# Mutating an antibody Fv against Q0ATU2

The binder, an antibody Fv, covers a surface of the target protein Q0ATU2 (its UniProt accession) where helices, strands and loops meet. Hydrophobic side chains lie there among positively charged arginines and lysines.

Target sequence: MLDKKARIRTSREYRNVFEKGKRLSGRFLIIYYVENALDNNRFGFITNKKIGMAVIRNRIKRQLRAIVREYQGQVKNKHDIVLVARAGIGKSSFEGMEKDYIAIMKKAGLFARNANKID

Starting design: VH: QVQLVQSGAEVKKPGSSVKVSCKASGYTFTSYYMHWVRQAPGQGLEWIGYINPSTGYTRYNQKFKDKATITADESTNTAYMELSSLRSEDTAVYYCARGDMWYSDFDYWGQGTLVTVSS VL: DIQMTQSPSTLSASVGDRVTITCSASSDISYMHWYQQKPGKAPKLLIYDASYLESGVPARFSGSGSGTEFTLTISSLQPDDFATYYCQQYNSYPLTFGQGTKVEVK

A model of the two together, with the target as the first chain:
């Protein structure tokens, strides 16, 4: 479970990341990210109605939170990062989402220097 | 029931301005961005920019930065686009289109407003 | 700016034909949207994120592709499908459209 400090909480915080941040797209995910003025990272999660009903959207958010929690120690600090689920994510596996997340975070340069050596 | 109704056609002289309106109904106006897209006669679609109606934040295609000014009035659920210093090449149909903040898929469009610039 | 290039620019076809339209992006965009536009009318969202049909769109329409190459396919062309089709990327600003593909009667 992500710590309360590690959550993007308000609509204003979400809009700031979208409007001021950089965007990268993967197969199942889009990330938006921007430097923050904190000592820590914050994560947000967006699912859209095109993904499915609320039960499905909540399951996807839970899976994405678990993935983020697994790798959060490898993420460079002082970033607000929003993960946006794409329409095809409902047909992906947990492993597929995980691989997509890793690939996008590497492409964004958001993993710490040694992230590629983790076994 | 989502509807975007634009103001009527305009005939303008070079050097003048025009302000096109787009009145939204059937949804929460501040939950979506309002985009403007133009189509010159016999040509394709060109994105002009958007406004976040809840904050007034705008983003422009650099090509139109000094041509277009996008505003919104939350109290009347109406977005506006003003075109300044009109020239004959500004002759086009101008559309408003509702876009999701994250996905930018334009699921509802206004009917279009023809702006004709001629002497 | 990401350039979206459609092919062909014009396509002549008969009712019942299988029609394929392509859209190429100048850099990796992962996914994109397709719109249909009939003369004198606003564009209509047809397919979002390359392959998902918007509500109310007939099943004869399908989309595929990822990265830089995308296709829109009409499995059996109907009279209502004679129109101009546009692709649109949303990977970066400015948002850009392809130049359009006009599907017309052979």
């Amino acid at each position: 479970m992500l710590d309360k400090k590690a959550r993007i909480r308000t609509s204003r915080e979400y809009r700031n990341v979208f409007e001021k941040g950089k965007r990268l797209s993967g197969r199942f995910l889009i990330i938006y990210y921007v430097e923050n003025a904190l000592d820590n990272n914050r994560f947000g999660f967006i699912t859209n109605k095109k993904i499915g009903m609320a039960v499905i959207r909540n399951r996807i958010k839970r899976q994405l939170r678990a993935i983020v929690r697994e790798y959060q120690g490898q993420v460079k600090n002082k970033h607000d990062i929003v993960l946006v689920a794409r329409a095809g994510i409902g047909k992906s596996s947990f492993e597929g989402m995980e691989k997509d997340y890793i690939a996008i975070m590497k492409k964004a340069g958001l993993f710490a220097r040694n992230a590629n050596k983790i076994d | 029931q989502v509807q975007l109704v634009q103001s009527g056609a305009e005939v303008k002289k070079p050097g003048s301005s025009v302000k096109v309106s787009c009145k939204a109904s059937g949804y929460t106006f501040t939950s979506y961005y309002m985009h403007w897209v133009r189509q010159a006669p016999g040509q394709g679609l060109e994105w002009i920019g958007y406004i976040n109606p809840s904050t007034g934040y705008t983003r422009y295609n650099q090509k139109f930065k000094d041509k277009a000014t996008i505003t919104a009035d939350e109290s009347t659920n109406t977005a506006y686009m003003e075109l300044s210093s009109l020239r004959s090449e500004d002759t086009a149909v101008y559309y408003c289109a509702r876009g999701d903040m994250w996905y930018s898929d334009f699921d509802y469009w206004g009917q279009g407003t023809l702006v004709t610039v001629s002497s | 700016d990401i350039q979206m290039t459609q092919s062909p620019s014009t396509l002549s076809a008969s009712v019942g034909d299988r029609v394929t339209i392509t859209c190429s992006a100048s850099s990796d965009i992962s996914y994109m949207h397709w719109y249909q536009q009939k003369p004198g009318k606003a564009p209509k969202l047809l397919i979002y994120d390359a392959s998902y049909l918007e509500s109310g769109v007939p099943a004869r329409f399908s989309g595929s592709g990822s990265g830089t190459e995308f296709t829109l396919t009409i499995s059996s062309l109907q009279p209502d499908d004679f129109a101009t089709y546009y692709c649109q990327q949303y990977n970066s600003y400015p948002l850009t459209f392809g130049q359009g593909t006009k599907v017309e009667v052979k």

Binder residues are labelled VH or VL, target residues are unlabelled, and numbering is sequential along each chain. Every structure and binding effect described here is computed, not measured.

## VH Tyr50Ser/VL Tyr48Ala/VL Tyr52His

Three tyrosines change together. VH Tyr50 grazes Phe18, VL Tyr48 rests against Lys50 and Ala87, and VL Tyr52 covers Ala87 and Gly88, hydrogen-bonding to the latter's backbone.

With these mutations, the binder is expected to bind far less tightly. No reliable pose emerges, so no single mutation can be blamed. The starting design remains the running best.

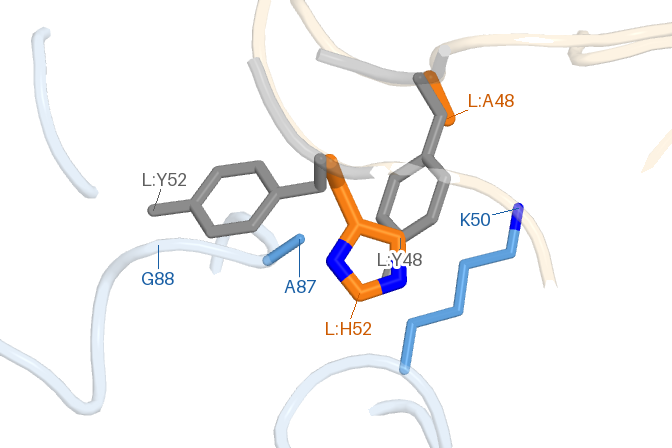
VL Tyr48Ala/VL Tyr52His beside Lys50, Ala87 and Gly88, with old side chains gray, new ones orange and target residues blue. These views use one predicted model apiece and draw its polar contacts as dashes; the text goes by what most predictions agree on, which may be fewer bonds.

## VL Ser30Gly

VL Ser30, in CDR-L1, touches Ser25 and hydrogen-bonds to its backbone. The glycine variant's engagement with the target likely fades sharply, and it is dropped. The complex cannot be modelled confidently, but losing the hydroxyl or loosening the loop may be costly in this background.

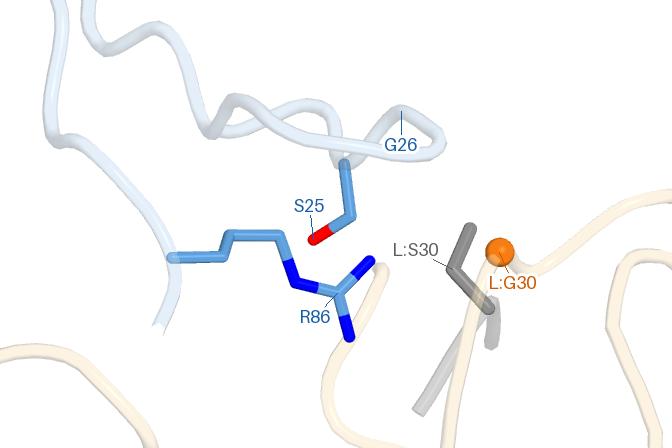
VL Ser30Gly with Ser25, Gly26 and Arg86.

## VH Asp105Tyr

VH Asp105, in CDR-H3, forms a salt bridge with Lys50. Predicted affinity for the tyrosine variant goes up greatly, making it the running best.

The ring lies against Lys50, suggesting that packing along this lysine is worth more here than pairing with its charge. Elsewhere, the VH Thr30 backbone gains a hydrogen bond to Arg15, and VH Tyr50 settles onto Phe18.

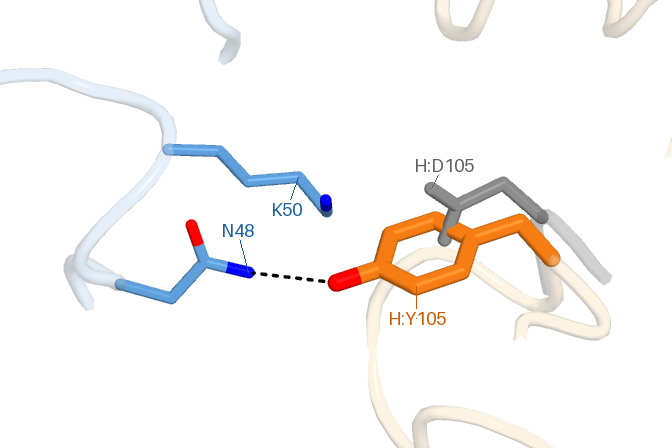
VH Asp105Tyr with Asn48 and Lys50.

## VL Tyr52Ser

VL Tyr52, in CDR-L2, covers Ala87 and Gly88 and bonds to the Gly88 backbone. With serine here, the binder is expected to bind much less tightly, so tyrosine stays.

Serine only brushes Ala87, and contacts with Arg15, Phe18 and Ile30 disappear elsewhere. These small loop residues probably need a broad ring to cover them.

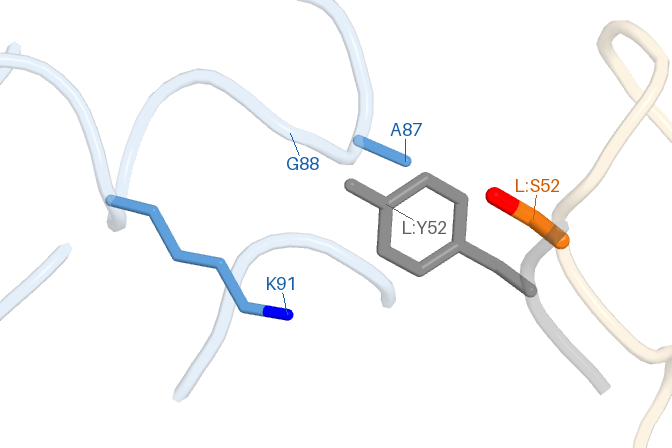
VL Tyr52Ser with Ala87, Gly88 and Lys91.

## VH Met101Glu/VL Asp28Ser

VH Met101, in CDR-H3, lies against Arg15 and Phe18, while VL Asp28 has no lasting target contact. This variant's engagement likely fades, and neither mutation is kept.

The glutamate touches Phe18 but does not pair with Arg15, and VL Ser28 stays off the target. Hydrogen bonds shift elsewhere, with losses at Arg15 and Arg23. Either mutation could be responsible.

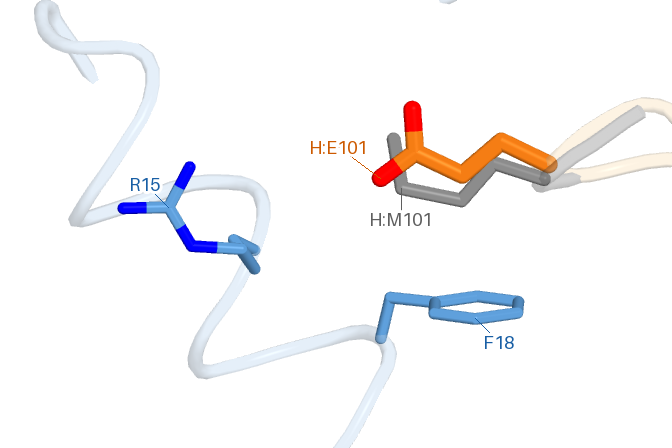
VH Met101Glu with Arg15 and Phe18.

## VH Met101Glu/VL Ser30Gly

The methionine on Arg15 and Phe18 now changes together with VL Ser30, which hydrogen-bonds to the Ser25 backbone. Predicted affinity goes up, and this variant becomes the running best.

This time VH Glu101 forms a salt bridge with Arg15 while still touching Phe18, and VL Gly30 merely grazes Ser25. The bridge plausibly helps. Yet both mutations appeared earlier in variants predicted to be weaker, so their value seems to depend on the surrounding sequence.

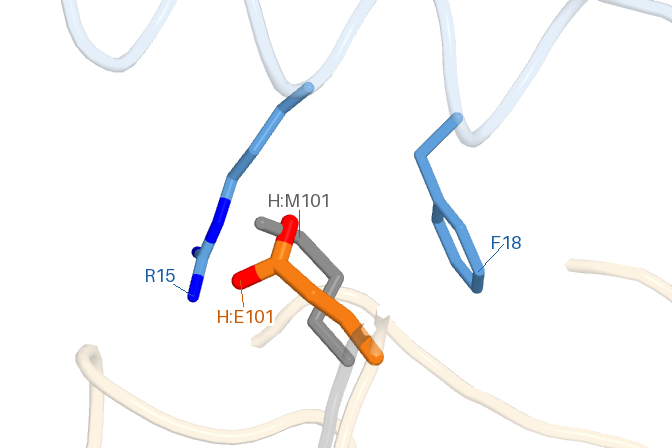
VH Met101Glu beside Arg15 and Phe18.

## VH Asn52Asp/VH Asp100Thr

VH Asn52, in CDR-H2, hydrogen-bonds to Arg15 and Glu19, while VH Asp100 skims Asn48. With these mutations, the binder is expected to bind far less tightly, and both are discarded.

There is no trustworthy pose to inspect. Aspartate lacks asparagine's hydrogen-bond donor and might repel Glu19, though the threonine could also contribute.

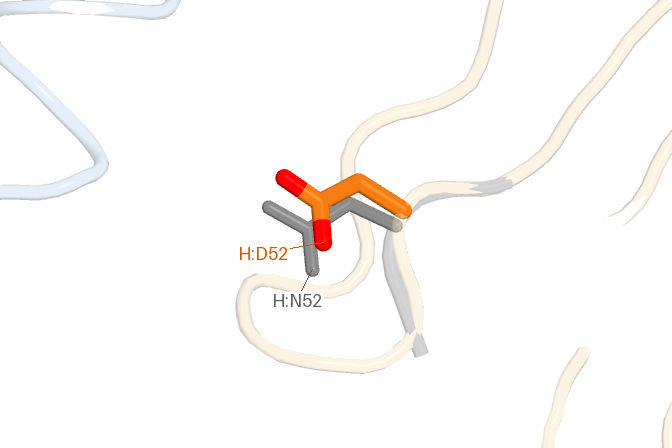
VH Asn52Asp, with the old binder laid onto the new pose and no target residue near enough to draw.

## VH Tyr108Val

VH Tyr108, at the end of CDR-H3, makes no persistent target contact. The valine variant's engagement likely remains about steady, and the running best is unchanged.

Valine also stays clear of the target. Elsewhere, new hydrogen bonds from VL may offset lost CDR-H3 contacts.

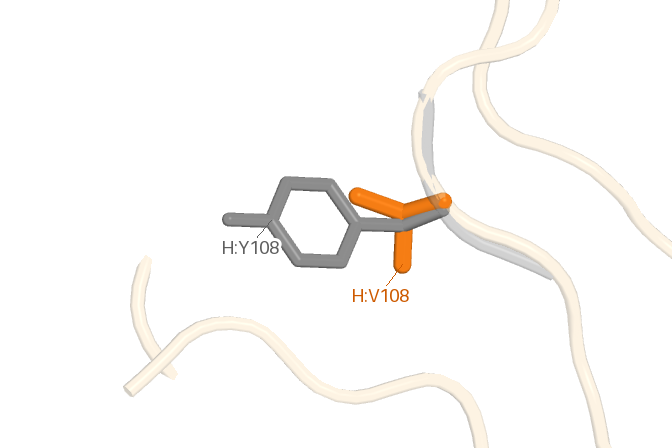
VH Tyr108Val, with no target residue near enough to draw.

## VL Gly30Ser/VL Asn91Asp

VL Gly30 lightly touches Ser25, and VL Asn91, in CDR-L3, just reaches Arg23. Predicted affinity for this variant goes down steeply, so it is set aside.

The restored serine does not recover its hydrogen bond to Ser25. VL Asp91 bonds to Arg23 through its backbone, without a salt bridge. Packing on Phe18 and Lys20 is lost elsewhere, but other contacts form, leaving the size of the drop unexplained.

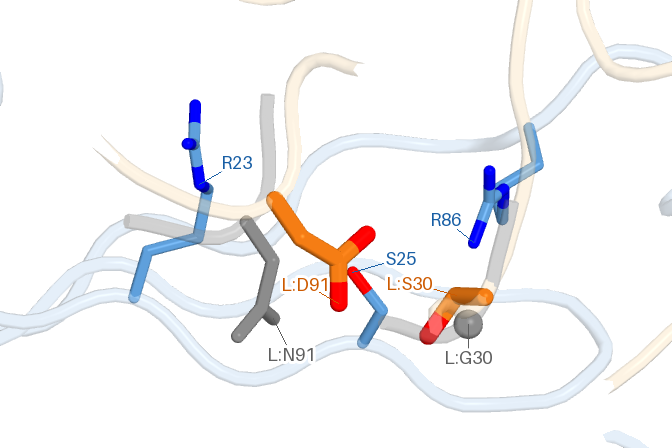
VL Gly30Ser/VL Asn91Asp with Arg23, Ser25 and Arg86.

## VH Tyr32Asn/VL Asn91Asp

VH Tyr32, in CDR-H1, brushes Arg15, as VL Asn91 does Arg23. With this pair of mutations, the binder is expected to bind about as tightly, and the running best stands.

VH Asn32 remains marginal, and VL Asp91 again bonds to Arg23 through its backbone. The aspartate is tolerated here, hinting that the previous drop involved VL Gly30Ser or that particular combination.

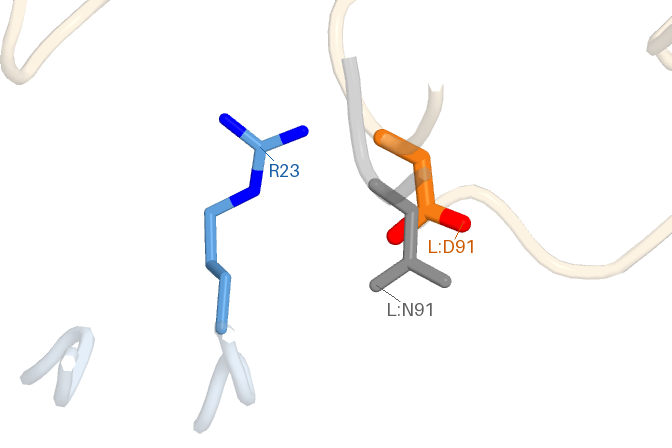
VL Asn91Asp with Arg23.

## VH Ser104Gly

VH Ser104, in CDR-H3, hydrogen-bonds to Arg23. The glycine variant's engagement likely intensifies, and it becomes the running best.

Glycine has no stable target contact, but neighboring VH Tyr105 gains a hydrogen bond to Asn48. Extra backbone freedom may let the loop seat that ring better.

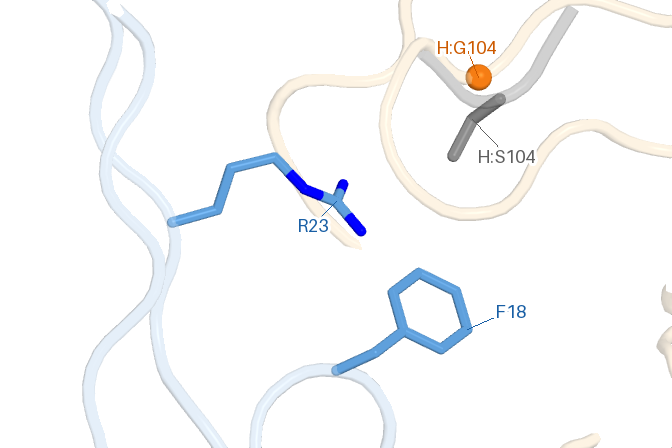
VH Ser104Gly with Phe18 and Arg23.

## VH Gly99Thr/VL Tyr93Trp

VH Gly99 has no regular target contact, while VL Tyr93, in CDR-L3, grazes Phe18 and Arg23. Predicted affinity for this variant goes up, and both mutations join the running best.

VL Trp93 presses against Phe18, as VL Tyr90 now does too. The larger ring probably fills space beside Phe18. VH Thr99 stays off the target, though it could help by shaping CDR-H3.

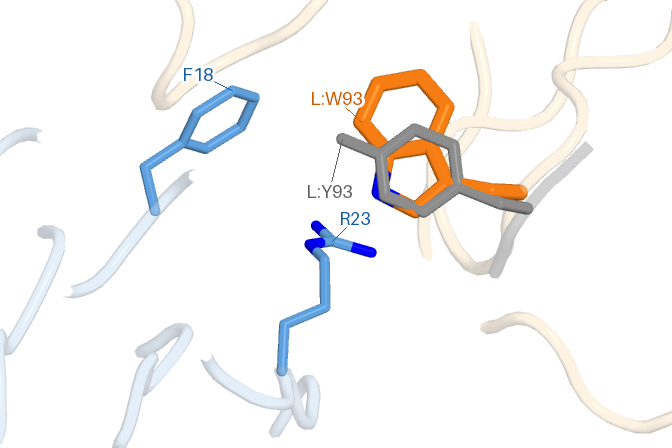
VL Tyr93Trp with Phe18 and Arg23.

## VH Glu101Val/VL Tyr90Asp

VH Glu101 lies against Arg15 and Phe18 and pairs with the arginine's charge. VL Tyr90 touches Phe18, and its backbone bonds to Arg23. With these mutations, the binder is expected to bind less tightly, so neither is kept.

Valine preserves the packing but loses the salt bridge. Aspartate gains a bridge to Arg23 but leaves Phe18, and the VH Trp102 backbone loses its bond to the target's Tyr32. The new charge pair apparently cannot repay these losses.

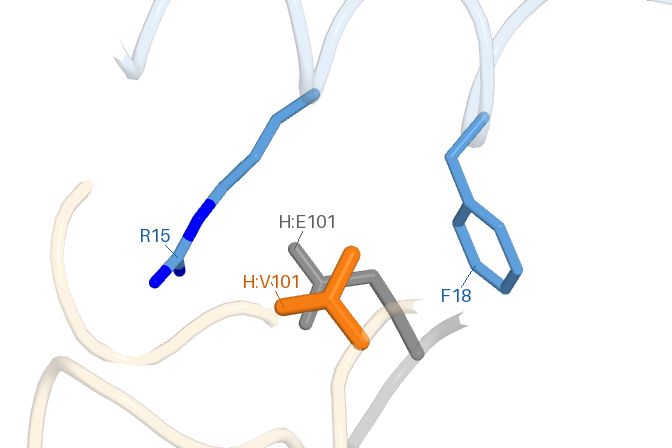
VH Glu101Val with Arg15 and Phe18.

## VH Tyr103Phe

VH Tyr103, in CDR-H3, nestles among Ile46, Thr47, Asn48, Val84 and Ala85, hydrogen-bonding to the Ala85 backbone. The phenylalanine variant's engagement likely remains about steady, and tyrosine is retained.

Phenylalanine loses Ala85 but keeps the other neighbors, suggesting that the ring matters more than its hydroxyl.

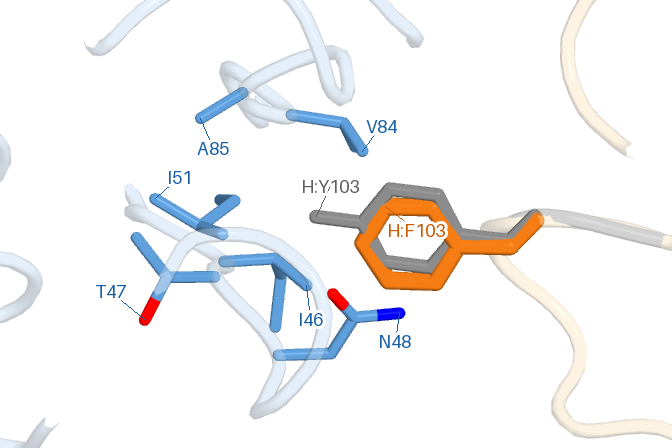
VH Tyr103Phe with Ile46, Thr47, Asn48, Ile51, Val84 and Ala85.

## The resulting design

The overall best carries VH Gly99Thr/Met101Glu/Ser104Gly/Asp105Tyr and VL Ser30Gly/Tyr93Trp. Its interface is modelled confidently, and it is predicted to bind far more tightly than the start.

Final design: VH: QVQLVQSGAEVKKPGSSVKVSCKASGYTFTSYYMHWVRQAPGQGLEWIGYINPSTGYTRYNQKFKDKATITADESTNTAYMELSSLRSEDTAVYYCARTDEWYGYFDYWGQGTLVTVSS VL: DIQMTQSPSTLSASVGDRVTITCSASSDIGYMHWYQQKPGKAPKLLIYDASYLESGVPARFSGSGSGTEFTLTISSLQPDDFATYYCQQYNSWPLTFGQGTKVEVK

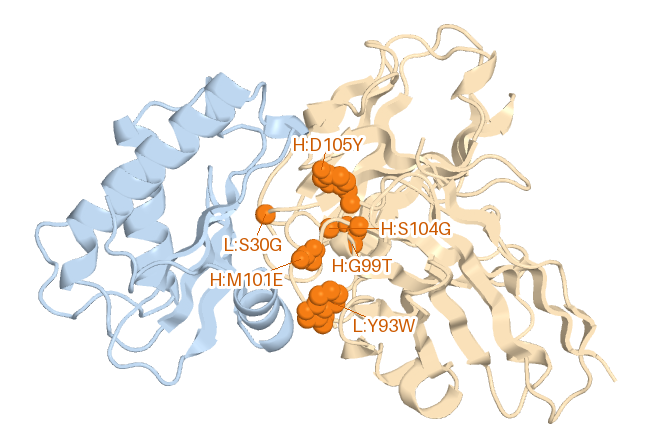
The final complex, with the target pale blue, the binder pale orange and mutated side chains as orange spheres.

## What this target wants

The predictions favor an aromatic core. VH Trp102, never mutated, sits among the target's Tyr14, Phe18, Tyr32, Ile46, Val82 and Val84, and VH position 103 accepts tyrosine or phenylalanine. VH Tyr50, VL Tyr90 and VL Trp93 gather around Phe18. VH Tyr105 and VL Tyr48 lie against Lys50, while VL Tyr52 covers Ala87 and Gly88.

Around that core, the favored model pairs VH Glu101 with Arg15, VL Asp49 with Arg86 and VL Glu54 with Lys50, while neutral VH Asn52 bonds to Arg15 and Glu19. Glycine suits VH position 104, but suits VL position 30 only in some backgrounds.

The predictions argue against shrinking VL Tyr52 to serine. Less certainly, because the mutations came in pairs, they also disfavor aspartate at VH position 52 or VL position 90, and giving up the salt bridge to Arg15.